Scientist: The target is a putative sheath terminator protein: MLKIKPAAGKAIRDPLTMKLLASEGEEKPRNSFWIRRLAAGDVVEVGSTENTADDTDAAPKKRSKSK

The starting design is an antibody Fv: VH: EVQLVESGGGLVQPGGSLRLSCAASGFTFSISTMNWVRQAPGKGLEWVGEIEPLAQDSTTHYAESVKGRFTISRDDSKNSLYLQMNSLKTEDTAVYYCARSGQGLVDPNGNLINDMPWGQGTTVTVSS VL: DIVMTQTPLSLSVTPGQPASISCKSSQSLLADKGINFLNWVLQKPGQSPQRLIYEASKRDSGVPDRFSGSGSGTDFTLKISRVEAEDVGVYYCMQDLKGLTFGQGTKLEIK

Backbone model:
């Protein structure tokens, strides 16, 4: 399980429930969907991602902007 | 059984337009990210673009080679994926496949959506 | 723009012998230190592509265990421990971190 929250200024929905992720964070499965959201910078890990190497992921914002 | 069936291919002149369809069955289409991939004669596979589920605002992404000319859309009520191709060029000649991304999601029926099924392809020929 | 480079582009193998295909990406495909967004796809003659390996090393259902994937970050390898006649086709590495990008393909033939 991952505990994740929306990145600053992002509104992120769970594809199964259609509900927005809580701003304080939620536990989600460690699957390709959520890992891609982490890599894209759409979500961040709660407590482990605020200023760590995880925030330096190489997932480019270009992918999300070209959407 | 998961099935993806492309249709709408044909012969078209440069500058023309064509609309491809992909009919999906056997999985929860509405939560799936879908792709178009093409293969020119004698060449390798080339990604055309993707469309995300409604929960991700049906956001699309395109390869640079088709950006501005091709539009991907979906109709979840019909379990269908579409590719609108405008301003066609001879280099767009290819077999076009639809494919579902693996996402590791468990759908409402308990089915894991992590494989990558492909359709059989539909042929587009752009020639004078 | 992630570029995927395969070597070799063509491979001729005696049945029962091993084969190895290399794939290099222009950017790291390692997300969250344990997940590599690298796949291997086979297109047999006259057929649609089919994925064999995902997350660099995990086999899809129904894929024989003579196929194995390894590597991390930017360097990946597909190995076939004992090539069989049914393995002929074109093998592609494919990243799925940002859209999909394919390598040029490696044509595997039986000699």
């Amino acid at each position: 399980m991952l505990k994740i929250k929306p990145a600053a200024g992002k509104a992120i929905r769970d594809p199964l429930t259609m509900k927005l992720l809580a701003s304080e964070g939620e536990e989600k499965p460690r699957n390709s969907f959520w890992i891609r959201r982490l890599a894209a910078g759409d979500v961040v890990e709660v407590g482990s991602t605020e200023n760590t190497a995880d925030d330096t992921d190489a997932a480019p914002k270009k992918r999300s902007k070209s959407k | 059984e998961v099935q993806l069936v492309e249709s709408g291919g044909g012969l078209v002149q440069p500058g023309g337009s064509l609309r491809l369809s992909c009919a999906a069955s056997g999985f929860t289409f509405s939560i799936s990210t879908m792709n178009w991939v093409r293969q020119a004669p004698g060449k390798g596979l080339e990604w055309v673009g993707e469309i995300e589920p409604l929960a991700q605002d049906s956001t699309t992404h395109y390869a640079e080679s088709v950006k501005g000319r091709f539009t991907i859309s979906r109709d979840d009520s019909k379990n269908s994926l579409y590719l609108q191709m405008n301003s066609l060029k001879t280099e767009d000649t290819a077999v076009y496949y639809c494919a579902r991304s693996g996402q590791g999601l468990v759908d409402p029926n308990g089915n894991l959506i992590n494989d990558m099924p492909w359709g059989q392809g539909t042929t587009v020929t752009v020639s004078s | 723009d992630i570029v995927m480079t395969q070597t070799p582009l063509s491979l001729s193998v005696t049945p029962g012998q091993p084969a190895s295909i290399s794939c290099k990406s222009s950017q790291s495909l390692l997300a969250d230190k344990g997940i590599n967004f690298l796949n291997w796809v086979l297109q047999k003659p006259g057929q649609s592509p089919q994925r064999l390996i995902y997350e660099a090393s995990k086999r899809d259902s129904g894929v024989p265990d003579r196929f194995s994937g390894s590597g991390s970050g930017t360097d990946f390898t597909l190995k076939i421990s004992r090539v069989e006649a049914e393995d002929v086709g074109v093998y592609y590495c494919m990243q799925d971190l940002k859209g999909l990008t394919f390598g040029q393909g490696t044509k595997l033939e039986i000699k």

How does it sit?

Colleague: Every structure and change in binding here is computed, not measured. Binder residues carry HC or LC for heavy or light chain, numbered sequentially along each; unprefixed residues are the target's.

The Fv centres on a target helix. LC D96 forms a salt bridge with R36, HC E52 forms one with R37, and LC F37 lies against S32, I35 and R36. The CDR-H3 backbone hydrogen-bonds to N31, S32, F33 and R36, while HC L105 rests on P15 and F33.

Scientist: What does LC E55Y do?

Colleague: It gives a better predicted binder, which becomes the current lead. The CDR-L2 glutamate has no consistent target contact, whereas tyrosine hydrogen-bonds to S32. Its longer reach probably brings a polar group within range of the helix.

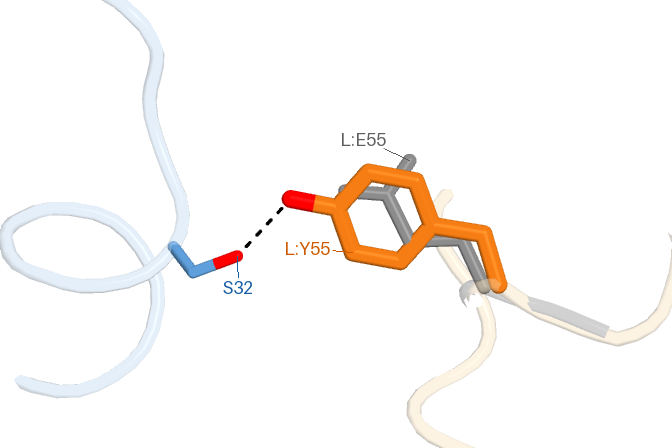
LC E55Y beside target S32, with the old side chain gray, the new one orange and target residues blue. These views use one predicted model apiece and draw its polar contacts as dashes; the text follows the consensus of the predictions, so the two can differ.

Scientist: And HC L105I/LC L97I?

Colleague: That candidate is a far poorer predicted binder. HC I105 keeps P15 and F33 and adds L16. In CDR-L3, LC L97 only grazes R36 and A39, while isoleucine settles against A39. These contacts don't explain the drop, and the pair leaves open which edit is responsible.

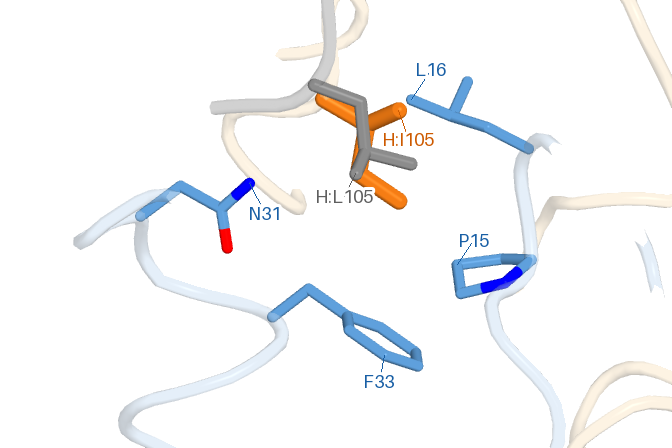
HC L105I with target P15, L16, N31 and F33.

Scientist: How about LC L97Y?

Colleague: It makes a much poorer predicted binder than the current lead. Tyrosine sits more firmly against A39 than leucine does, but the backbone hydrogen bond from HC G102 to R36 disappears. The larger ring may disturb the fit around that arginine.

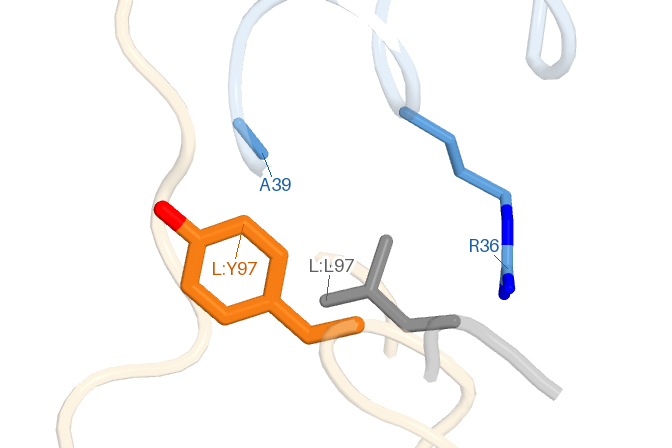
LC L97Y with target R36 and A39.

Scientist: What happens with HC D107N/LC D96G?

Colleague: The pair is a far poorer predicted binder, with no reliable placement on the target. HC D107 in CDR-H3 only brushes L16, whereas LC D96 holds R36 by a salt bridge and a backbone hydrogen bond. Glycine cannot form that bridge, a plausible cause, though neither edit is isolated.

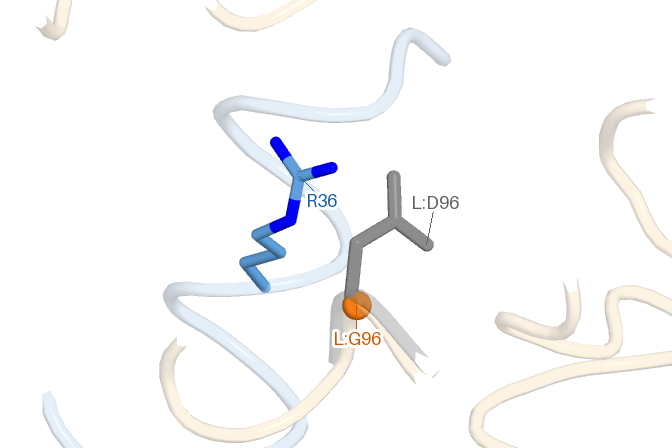
LC D96G laid onto the earlier design's pose, beside target R36.

Scientist: And LC K33W?

Colleague: A much poorer predicted binder results. The CDR-L1 lysine lies against loop residue R30. Tryptophan keeps that contact and adds P60, but the Fv shifts and HC G104 loses its backbone hydrogen bond to N31. Accommodating the bulky ring may come at the central interface's expense.

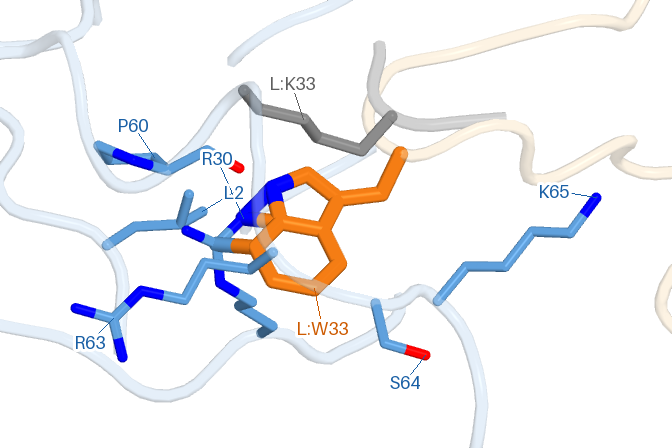
LC K33W with target L2, R30, P60 and R63 to K65, the old binder laid onto the new pose.

Scientist: How does HC Q56L fare?

Colleague: It is a better predicted binder and joins LC E55Y in the current lead. The CDR-H2 glutamine hydrogen-bonds to the R13 backbone and touches F33. Leucine gives up that bond and nestles against F33 and R37. HC I31 also gains P15, and HC A55 trades M18 for R13. A nonpolar side chain probably suits the phenyl ring and the arginine's hydrocarbon stem.

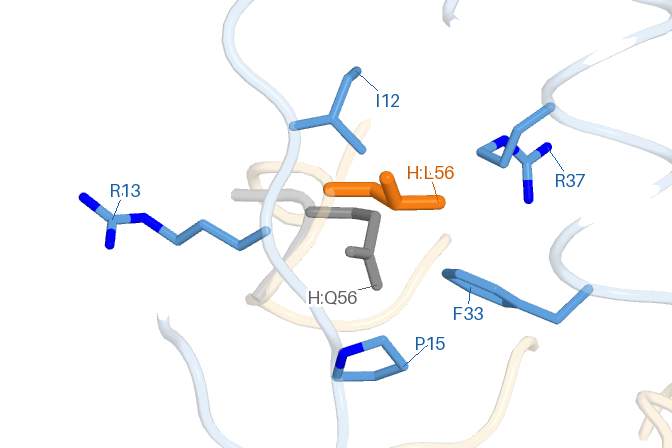
HC Q56L among target I12, R13, P15, F33 and R37.

Scientist: What about LC L97E?

Colleague: This is a far poorer predicted binder. Leucine lightly touches R36 and A39, but the glutamate candidate has no dependable pose from which to read contacts. Despite the nearby arginine, a charge may be unwelcome beside nonpolar A39.

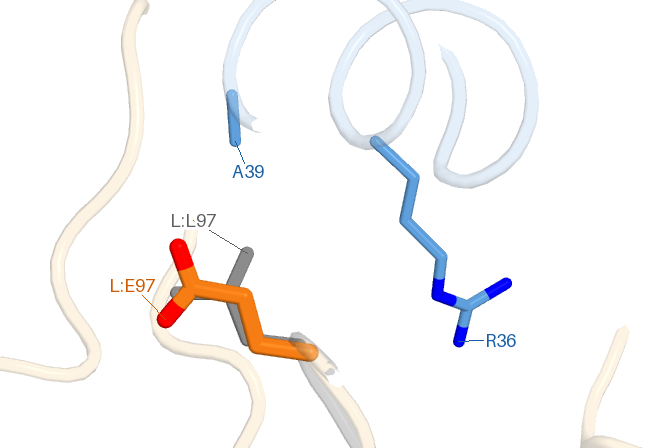
LC L97E laid onto the earlier design's pose, near target R36 and A39.

Scientist: And HC E52D/LC F37Y?

Colleague: Together they make a much poorer predicted binder. The shorter HC aspartate scarcely reaches R37, losing the salt bridge. The LC tyrosine in CDR-L1 keeps S32 and I35 but drops R36. The pose moves, and LC I35 leaves target I35. Each edited position loses an arginine interaction, so either could matter.

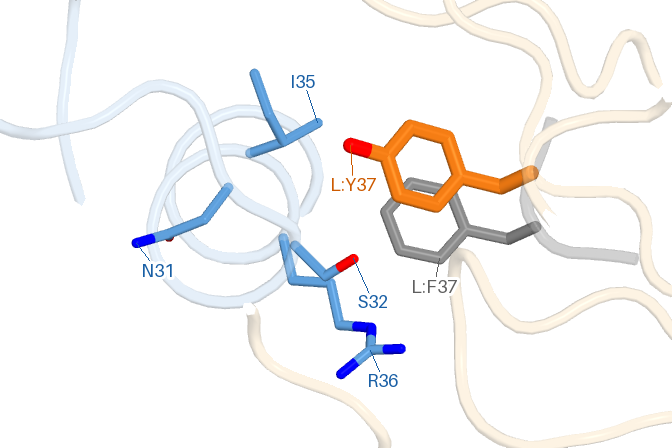
LC F37Y with target N31, S32, I35 and R36.

Scientist: What comes of HC L56I/LC F37W?

Colleague: Again a far poorer predicted binder. HC I56 retains F33 and R37, but LC W37 keeps only I35 of phenylalanine's three partners. The Fv repositions, and CDR-H3 loses backbone hydrogen bonds to N31, F33 and R36. Tryptophan may crowd the helix, though the isoleucine could contribute.

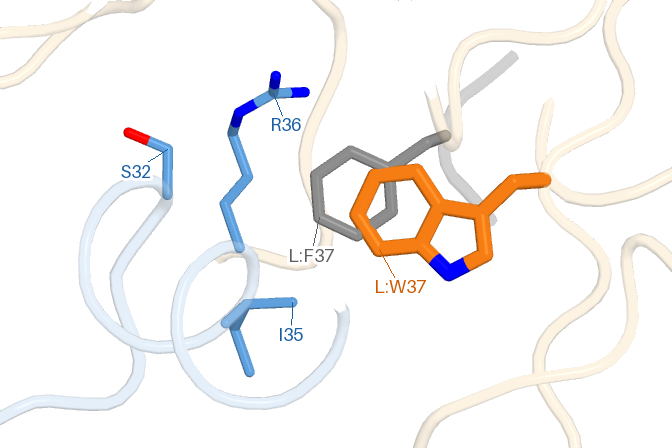
LC F37W with target S32, I35 and R36.

Scientist: And LC D96A?

Colleague: It is a poorer predicted binder. Alanine in this CDR-L3 position hardly meets R36, losing both the salt bridge and the backbone hydrogen bond. In the altered pose HC G102 also releases R36, which pairs with HC E50 and HC E52 instead. Those bridges apparently don't compensate, suggesting that the placement of the charge matters.

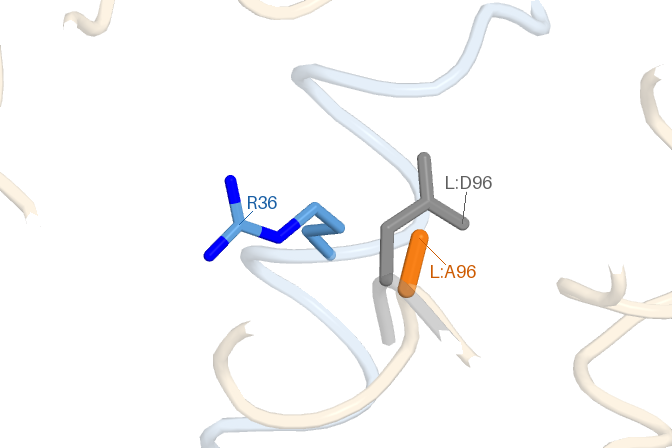
LC D96A beside target R36.

Scientist: How does HC Q103M/LC D32G compare?

Colleague: It yields a better predicted binder, and both edits enter the current lead. HC M103 keeps glutamine's backbone-to-backbone hydrogen bonds with S32 and F33. LC D32 in CDR-L1 touches L38 but sits near E45, another negative charge. Glycine removes that charge and hydrogen-bonds through its backbone to R30, while LC K33 eases off R30. Relieved repulsion is plausible, but neither edit can be credited alone.

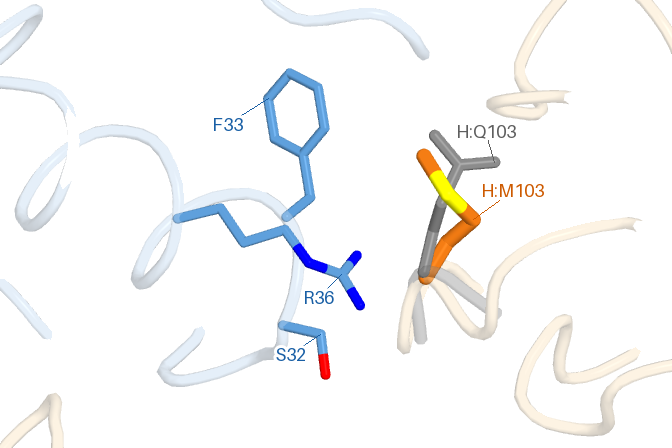
HC Q103M with target S32, F33 and R36.

Scientist: What about LC K33F?

Colleague: That gives a poorer predicted binder. Lysine now only skims R30 and E45, whereas phenylalanine presses on both, plus L2 and I35. The Fv moves, breaking the HC E52 bridge to R37 and the LC G32 bond to R30. As with tryptophan, the ring seems to gain local contact by sacrificing polar bonds elsewhere.

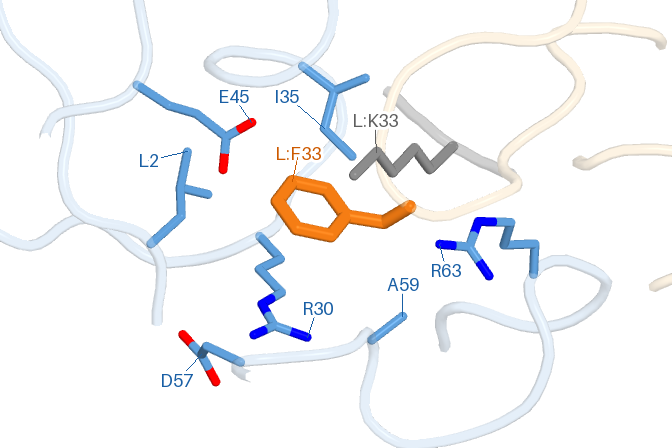
LC K33F among target residues including L2, R30, I35 and E45.

Scientist: And LC L97I by itself?

Colleague: It is a comparable predicted binder, so the current lead keeps leucine. Leucine now rests on A39; isoleucine adds R36, while HC M103 loses its backbone bond to S32. This tolerance points to HC L105I as the likelier problem in the earlier pair, although the lead has changed since.

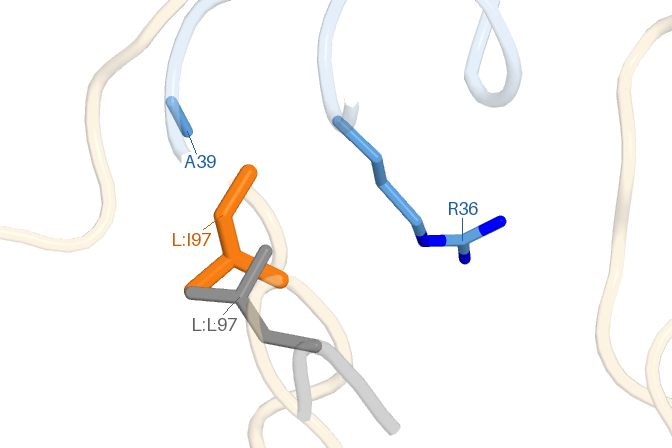
LC L97I with target R36 and A39.

Scientist: What does HC L105M/LC K33G do?

Colleague: The candidate is a much poorer predicted binder. Methionine loses leucine's hold on P15 and F33 and finds no stable partner. Glycine exchanges lysine's faint contacts for a faint one with K62. The pose changes, separating HC G104 from N31, LC G32 from R30 and LC I35 from target I35. Lost packing, a looser CDR-L1, or both could be responsible.

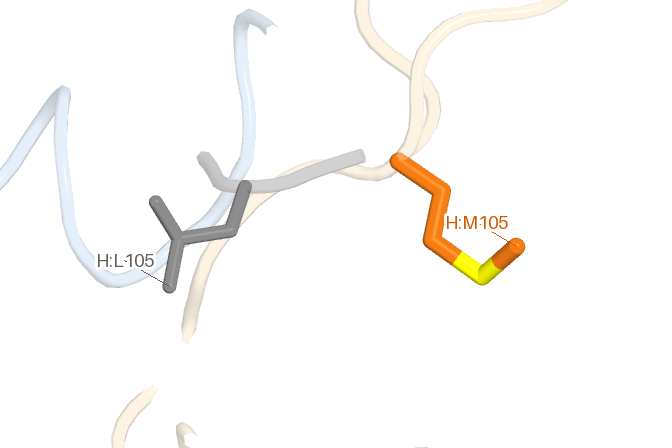
HC L105M, the old binder laid onto the new pose, with no target residue close enough to draw.

Scientist: And LC A31G?

Colleague: It produces a far poorer predicted binder. The CDR-L1 alanine only brushes I35, and glycine only brushes A39, yet the Fv shifts and CDR-H3 loses backbone bonds to N31, F33 and R36. The local contacts explain little; alanine may help hold its loop in shape.

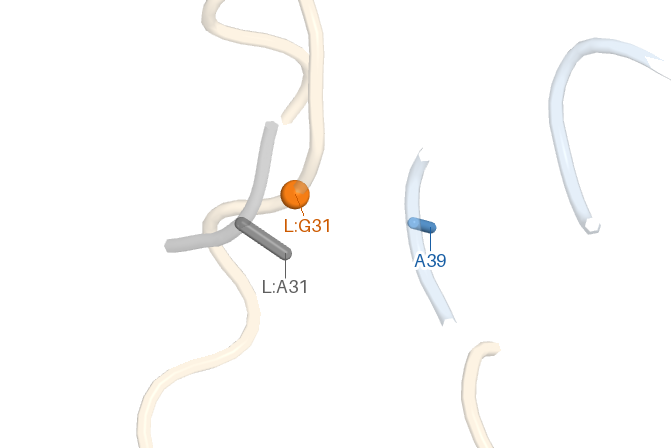
LC A31G near target A39, the old binder laid onto the new pose.

Scientist: Which design ranks highest overall?

Colleague: The one carrying HC Q56L/HC Q103M/LC D32G/LC E55Y, a far better predicted binder than the start, with a confidently modelled interface: VH: EVQLVESGGGLVQPGGSLRLSCAASGFTFSISTMNWVRQAPGKGLEWVGEIEPLALDSTTHYAESVKGRFTISRDDSKNSLYLQMNSLKTEDTAVYYCARSGMGLVDPNGNLINDMPWGQGTTVTVSS VL: DIVMTQTPLSLSVTPGQPASISCKSSQSLLAGKGINFLNWVLQKPGQSPQRLIYYASKRDSGVPDRFSGSGSGTDFTLKISRVEAEDVGVYYCMQDLKGLTFGQGTKLEIK

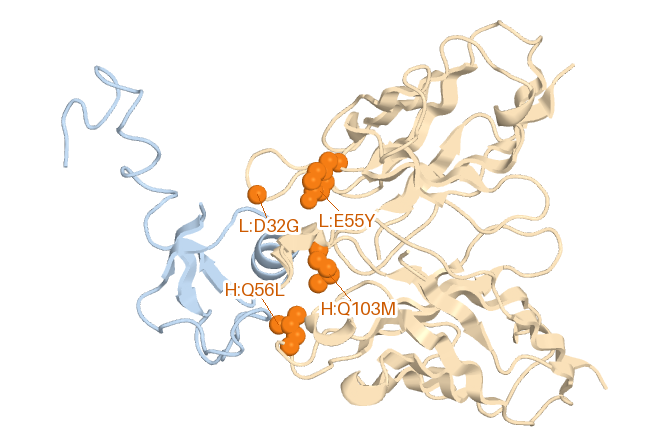
The whole final complex, target pale blue and binder pale orange, with side chains that differ from the start as orange spheres.

Scientist: What does this target want from a binder?

Colleague: The predictions favor well-placed acids for the helix's arginines: LC D96 for R36 and HC E52 for R37. They favor leucines at HC 56 and HC 105 around F33, phenylalanine at LC 37 against the helix, tyrosine at LC 55 reaching S32, and leucine or isoleucine at LC 97 beside A39. Methionine at HC 103 and glycine at LC 32 are favored as a pair.

They disfavor aromatics at LC 33, tyrosine or glutamate at LC 97, glycine at LC 31, and possibly an acid facing E45. Throughout, they favor keeping the backbone of HC 102 to 104 bonded to N31, S32, F33 and R36 over gaining peripheral contacts that displace the Fv.